Fitting a minibinder to an arginine-rich proteasome surface

Arginine is an awkward partner: its tip is charged and offers hydrogen bonds, while its stem is greasy. This site mixes arginines with phenylalanines, glutamines and a methionine, mostly on helices, so a binder has to accommodate both charged and nonpolar surface. The target is the PCI domain of the probable 26S proteasome non-ATPase regulatory subunit 3 from Anopheles stephensi.

Target sequence: ARFLYYLGRIKAAKLEYSVAHKQLVQALRKAPQQAAVGFRQTVQKLVIVVELLLGDIPERKVFRQAALRRSLGPYFQLTQAVRMGNLQRFGEVLENFGEQFRQDHTFTLIIRLRHNVIKTAIRSIGLAYSRISPQDIARKLGLDSPEDAEFIVAKAIRDGVIDATLDPEKGYMRTKESTD

The starting binder has 68 residues: SKKEEAKKKVDELIAELKNPPKDKKELDKLLDDGLDKIYYLQKKFPEYNELIMKAEKEYFKAMSRLDQ

The two are predicted to dock like this:
Amino acid sequence: ARFLYYLGRIKAAKLEYSVAHKQLVQALRKAPQQAAVGFRQTVQKLVIVVELLLGDIPERKVFRQAALRRSLGPYFQLTQAVRMGNLQRFGEVLENFGEQFRQDHTFTLIIRLRHNVIKTAIRSIGLAYSRISPQDIARKLGLDSPEDAEFIVAKAIRDGVIDATLDPEKGYMRTKESTD
Amino acid sequence: SKKEEAKKKVDELIAELKNPPKDKKELDKLLDDGLDKIYYLQKKFPEYNELIMKAEKEYFKAMSRLDQ
């Protein structure tokens, strides 16, 4: 089981998240359920982060395990921030639990989730607003400038994350669905 | 309204979480039920995540009682 865990860590570091996930889940399956709580905590934490990086939300049963509940608390909070696309909350989770994430050897992978959080936040903005300015987008996402918001939105449109257009003359993003 | 329904359900959950039992087994049951309710609310009311986050914050306060 530990061999599969270390292979999974190597694959995650190489950005091969699907392979990492498979190996880590297999490590959990092979671990003794009652005798290896510490090892199960370690592997489960990494499974959660890899699932989030893949764009998946861990099943709630992962967080219902009484034996793991306290150790997984920061990872549940991380999961919720990613699910909501709440960049401010994501930053709070990193601030409050960054030292724990470093001790768990998950911090480097967790900071990569910022892209997933931004994508989800942009998708939510596109669903909520018919028109919204880059200034308002920057404010909602906690970005330093409206120019950062414009770059993020343009990339999101290009990547198909949202169905919208930027109007450079009027300085706002307009969603295709909202004009109906 | 849908927002009023969401707020009512969130407020009910917050009230439950603010009175956590001292017994560890009962606290674990409250946390299991609370987790299920949070997931339910997020699925039914995805547009009200800010409201649901208030219940989530109370959930973690109740969970901190496991350290006592």

All structures and binding outcomes here come from computation, and none has been measured. The binder meets the target with its second and third helices. Every mutation is in the binder, and each mutant is built on and compared with the current lead, initially the starting design.

1. How do D36Y, N49A and L66W together change predicted binding? They erode it. On helix 2, D36 forms salt bridges with the target's R60 and R64, which tyrosine cannot do. On helix 3, N49 touches the target's M84, and L66 its R69 and R70. The mutant has no reliable modelled pose, and the blame cannot be divided.

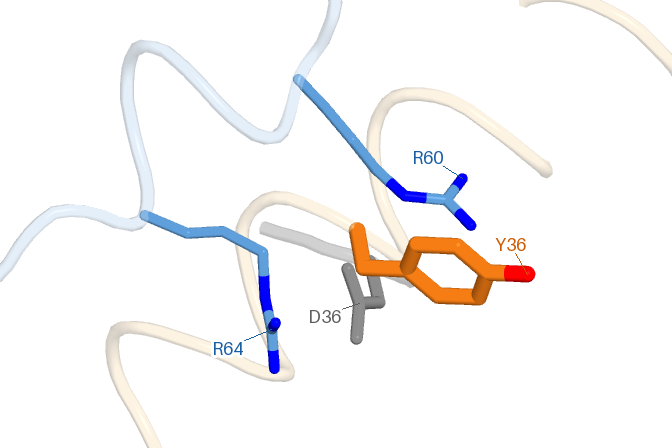
D36Y overlaid on the earlier pose by the target's R60 and R64, with the old side chain gray, the new one orange and target residues blue. In every panel, a dashed line is a polar contact in that particular model; some don't hold up in repeat predictions, and the text doesn't count them.

2. Is L66F good or bad for predicted binding? Neither. Near the end of helix 3, leucine rests against the target's R69 and R70, with a backbone hydrogen bond to R70. Phenylalanine makes no consistent contact, suggesting that this position contributes little. The current lead keeps L66.

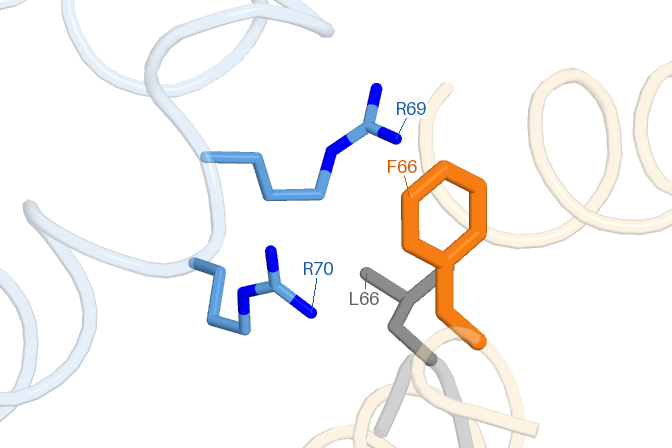
L66F beside the target's R69 and R70.

3. Is D28N likely to gain or lose affinity? It is predicted to gain a great deal. On helix 2, a salt bridge to the target's R69 becomes a hydrogen bond, and the asparagine also touches the target's A66. The binder's D32 already pairs with R69, so a neutral partner may suit that arginine better than another acid. This mutant becomes the current lead.

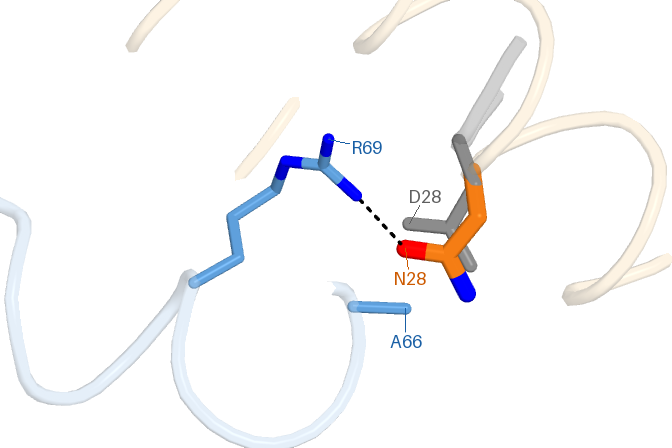
D28N with the target's A66 and R69.

4. Does Y39W improve binding? No, the prediction worsens. Tyrosine on helix 2 lies against the target's R60 and F76. Tryptophan also reaches its I57, F63 and R83, and the binder's E56 picks up F76. The added contacts do not explain the loss.

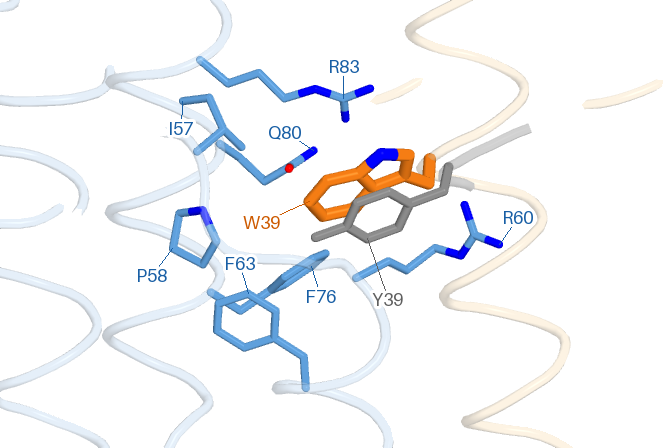
Y39W among the target's I57, R60, F63, F76 and R83.

5. Does F60W make the binder hold on better? No, it is predicted to bind far worse. The helix 3 phenylalanine covers the target's G73, F76 and Q77. Tryptophan trades F76 for P74 and F97, while the binder's N28 loses the target's A66. Glycine lets a ring lie close to the target helix, and the larger ring may fit that space poorly.

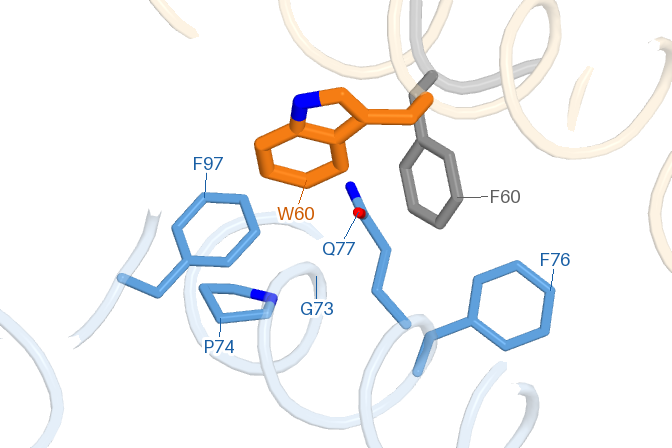
F60W by the target's G73, P74, F76, Q77 and F97.

6. What do D32E, Y59T and D67E do to binding? They erode it sharply in the prediction, leaving no dependable pose. In the current lead, D32 on helix 2 pairs with the target's R69, and on helix 3, Y59 meets its F76 and D67 pairs with its R70. Both acids get longer and a ring disappears; any of these could be responsible.

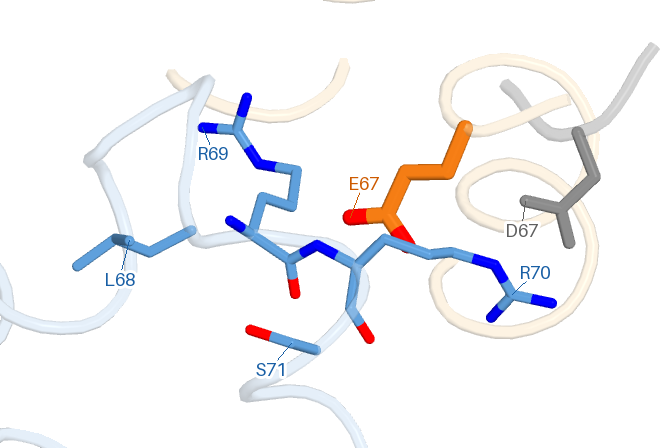
D67E overlaid on the earlier pose near the target's R69 and R70.

7. Are D32W, F60W and D67E good or bad together? Very bad for predicted binding, and the model cannot place the mutant with confidence. D32W removes an acid facing the target's R69, and D67E lengthens the one facing its R70. F60W already does harm alone, so this says little about the other two.

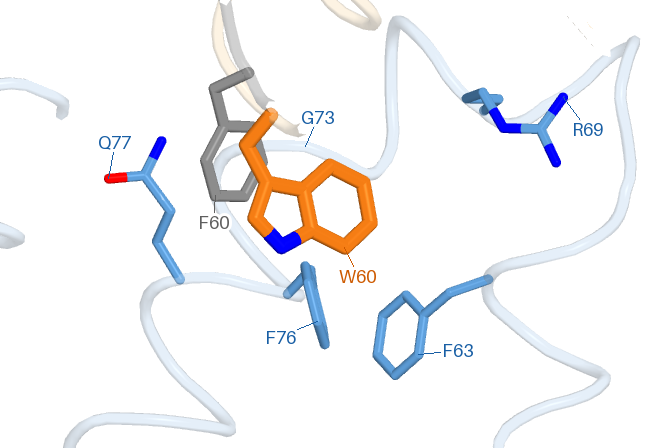
F60W overlaid on the earlier pose near the target's G73, F76 and Q77.

8. Should L31F, Y39F and Y59F together gain or lose affinity? A large loss is predicted, with no trustworthy pose. L31 on helix 2 leans on the target's R69 and becomes bulkier. The tyrosines, which both touch the target's F76, lose only their hydroxyls. This mutant cannot separate the effects.

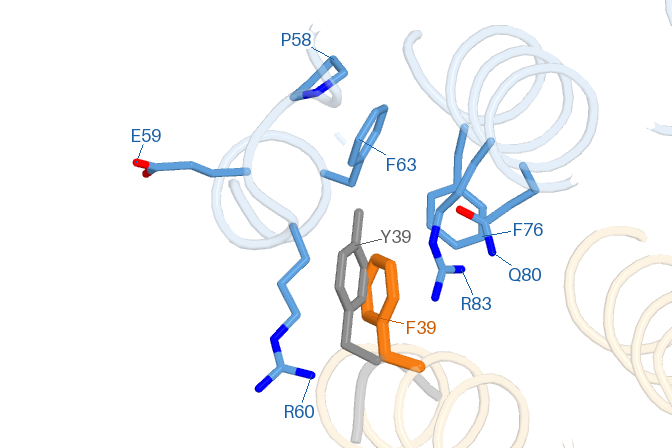
Y39F among the target's R60, F63, F76 and R83.

9. Does D36S improve predicted binding? No, it makes it much worse, and the pose becomes uncertain. Serine is short and neutral, so it cannot replace the salt bridges to the target's R60 and R64. That charge pairing probably anchors helix 2, which also fits the earlier mutant containing D36Y.

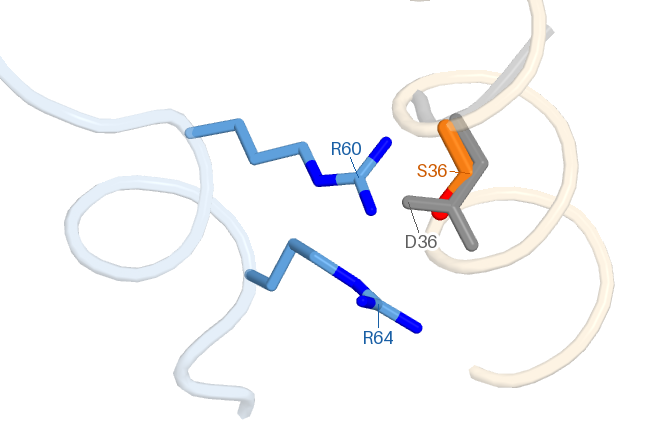
D36S facing the target's R60 and R64.

10. Does L35D help the binder grip? No, modelled binding falls steeply and no clear pose emerges. This helix 2 leucine nestles among the target's R60, F63, R64 and F76. An acid might seem welcome near arginines, but it would probably be buried against the rings, where shedding its water is costly.

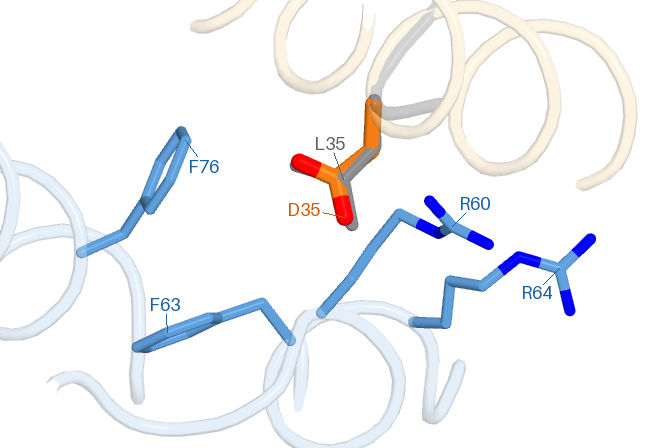
L35D overlaid on the earlier pose among the target's R60, F63, R64 and F76.

11. How does Y59F alone change binding? It erodes predicted binding severely, leaving the pose unresolved. The ring that meets the target's F76 is retained, so that contact does not explain the drop. The hydroxyl appears to matter, and its removal could account for the loss in mutant 8.

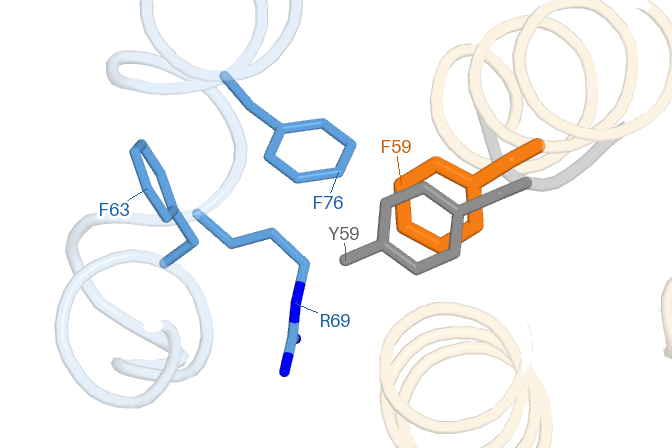
Y59F near the target's F63, R69 and F76.

12. Is F60K good or bad for predicted binding? Very bad, with no convincing pose. A flexible, charged chain replaces the flat ring over the target's G73, F76 and Q77. Taken with F60W, this suggests that the spot needs both the size and the nonpolar face of phenylalanine.

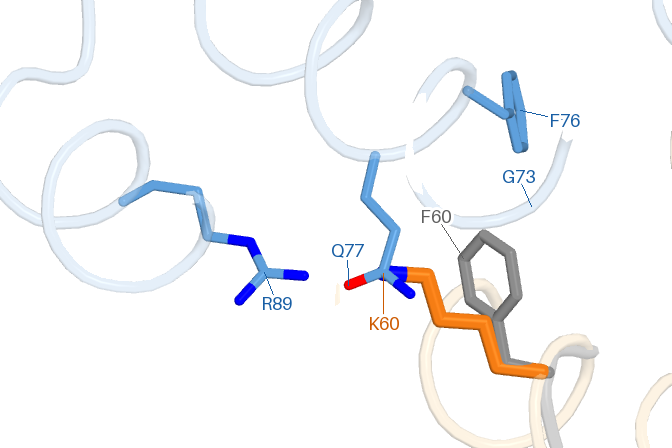
F60K overlaid on the earlier pose by the target's G73, F76 and Q77.

13. Is affinity likely to rise or fall with D32W, L35F and Q42R? It is predicted to fall a long way, with no settled pose. Helix 2 loses an acid facing the target's R69 and gains bulk by its F63 and F76. Q42, which hydrogen-bonds to the target's Q80 and R83, becomes positive beside that arginine. Each is a plausible cause.

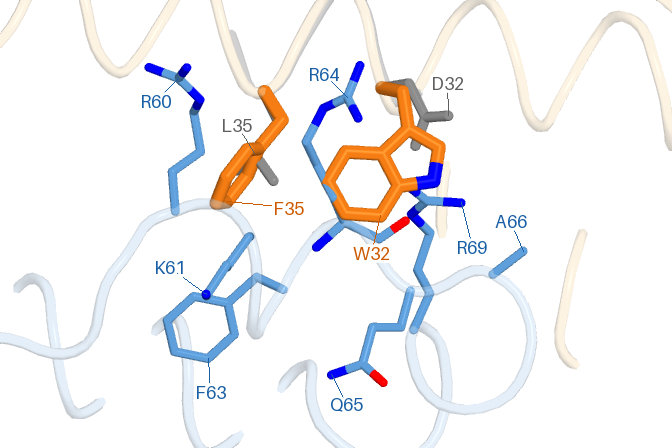
L35F and D32W overlaid on the earlier pose near the target's R60, F63, R64 and R69.

14. Does N49L improve binding? No, predicted binding weakens. Both side chains touch the target's M84 from helix 3, so the contacts offer no explanation. A greasier partner for methionine sounds sensible, but this position may prefer a polar group.

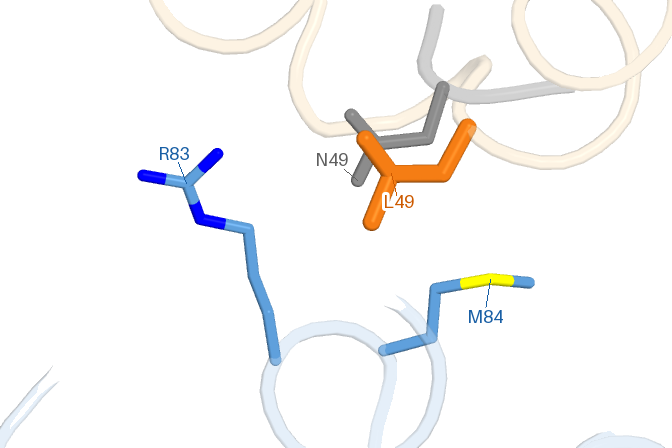
N49L next to the target's R83 and M84.

15. Does Y59W make binding any tighter? No, it is predicted to be far weaker, and the pose is unreliable. Tryptophan offers the target's F76 a larger ring but lacks the tyrosine hydroxyl. Threonine, phenylalanine and tryptophan have all appeared here in weaker mutants, suggesting a need for ring and hydroxyl together.

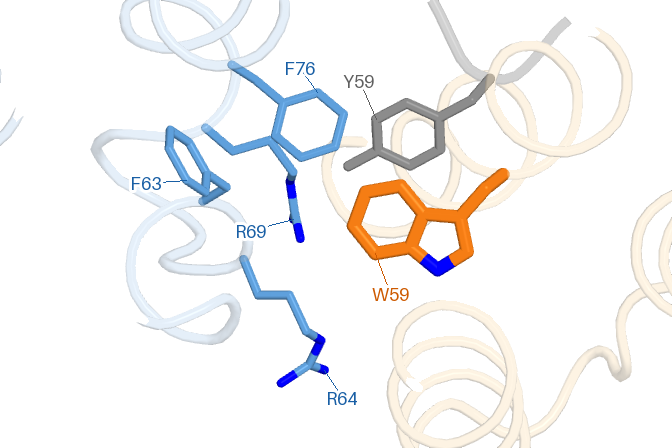
Y59W near the target's F63, R69 and F76.

16. What do Q42V, E56N and M63I do to predicted binding? They boost it. V42 gives up hydrogen bonds to the target's Q80 and R83 for nonpolar contact with its R83 and M84. On helix 3, N56 shifts its hydrogen bonding from the target's Q80 to Q77, and I63 keeps methionine's contacts with R69 and R70.
Elsewhere, the binder's I38 reaches the target's F76 and Q80, Y39 bonds to the backbone of the target's P58, and N28 loses the target's A66. The helices may sit more snugly, though no single mutation can take the credit. All three enter the current lead.

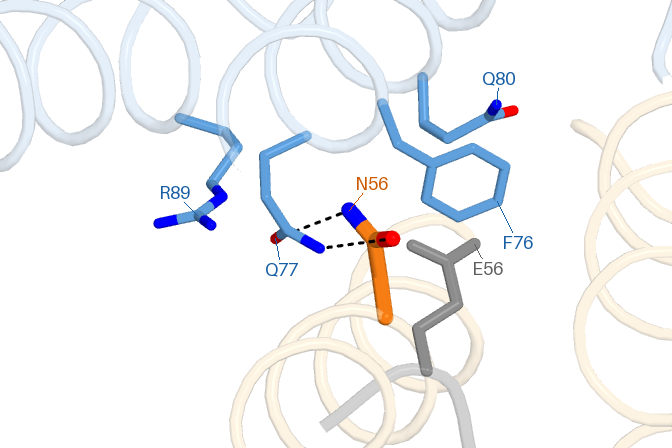
E56N among the target's F76, Q77, Q80 and R89.

17. Is L35V good or bad for predicted binding? Good. Valine keeps leucine's contacts with the target's R60, F63, R64 and F76, and the binder's D36 now nestles against R60 and R64. A smaller side chain that stays nonpolar, unlike aspartate, may let helix 2 settle closer. The current lead takes V35.

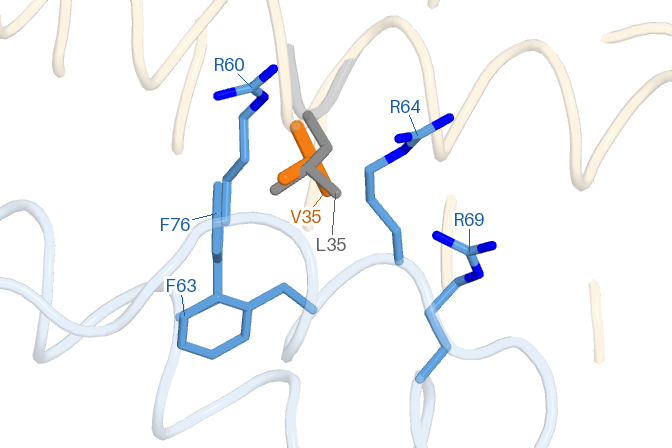
L35V among the target's R60, F63, R64 and F76.

18. Should N49D, N56H and L66P together gain or lose affinity? They are predicted to lose a lot. D49 still touches the target's M84 but drops the hydrogen bonds that asparagine now makes to its M84 backbone and N86. H56 reaches the target's F76 but no longer hydrogen-bonds to Q77. Position 66 only grazes the target either way, though proline may distort helix 3. The binder's K57 also loses its salt bridge to the target's E92. The causes cannot be separated.

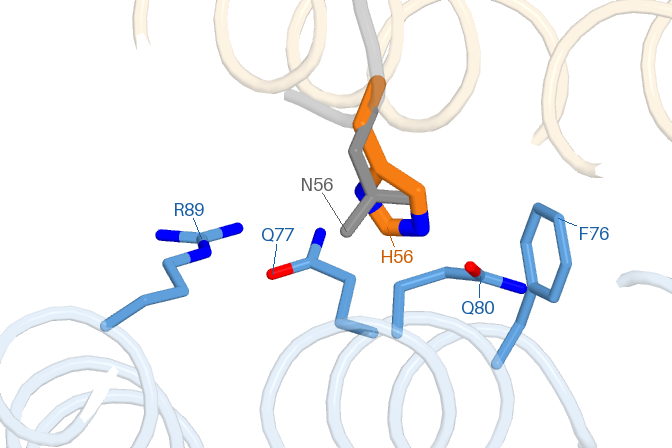
N56H among the target's F76, Q77, Q80 and R89.

The best design overall is mutant 17, carrying D28N, L35V, Q42V, E56N and M63I. It has a confidently modelled interface and is predicted to bind far better than the start.

Its sequence is: SKKEEAKKKVDELIAELKNPPKDKKELNKLLDDGVDKIYYLVKKFPEYNELIMKANKEYFKAISRLDQ

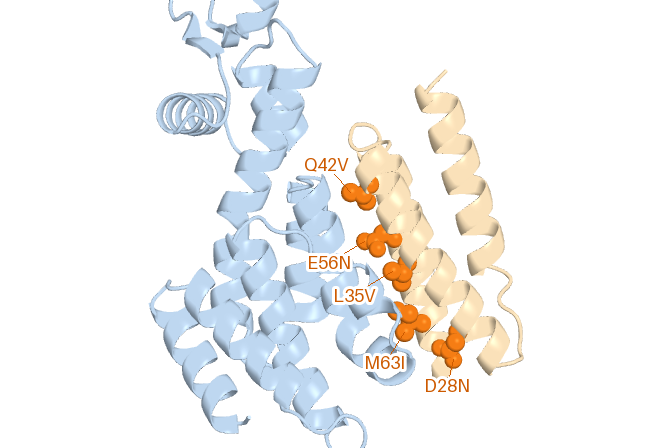
The final complex, with the target pale blue, the binder pale orange and side chains that differ from the start as orange spheres.

So what does this target want? The predictions favor acids in specific places: D36 between the target's R60 and R64, with D32 at its R69 and D67 at its R70, although the last two were never changed alone. At binder position 28 they prefer a neutral amide for R69.

Around the target's F63 and F76, they favor a small nonpolar residue at binder position 35 and tyrosines at 39 and 59, with phenylalanine at 60 over the target's G73. In the final model, Y59 hydrogen-bonds to the target's R69, a possible reason its hydroxyl matters. N49 supplies hydrogen bonds around the target's M84 and N86, while V42, N56 and I63 are supported only as a set.

The predictions argue against tryptophan at binder positions 39, 59 and 60, aspartate at 35, lysine at 60, leucine at 49, and removing either the charge of D36 or the hydroxyl of Y59.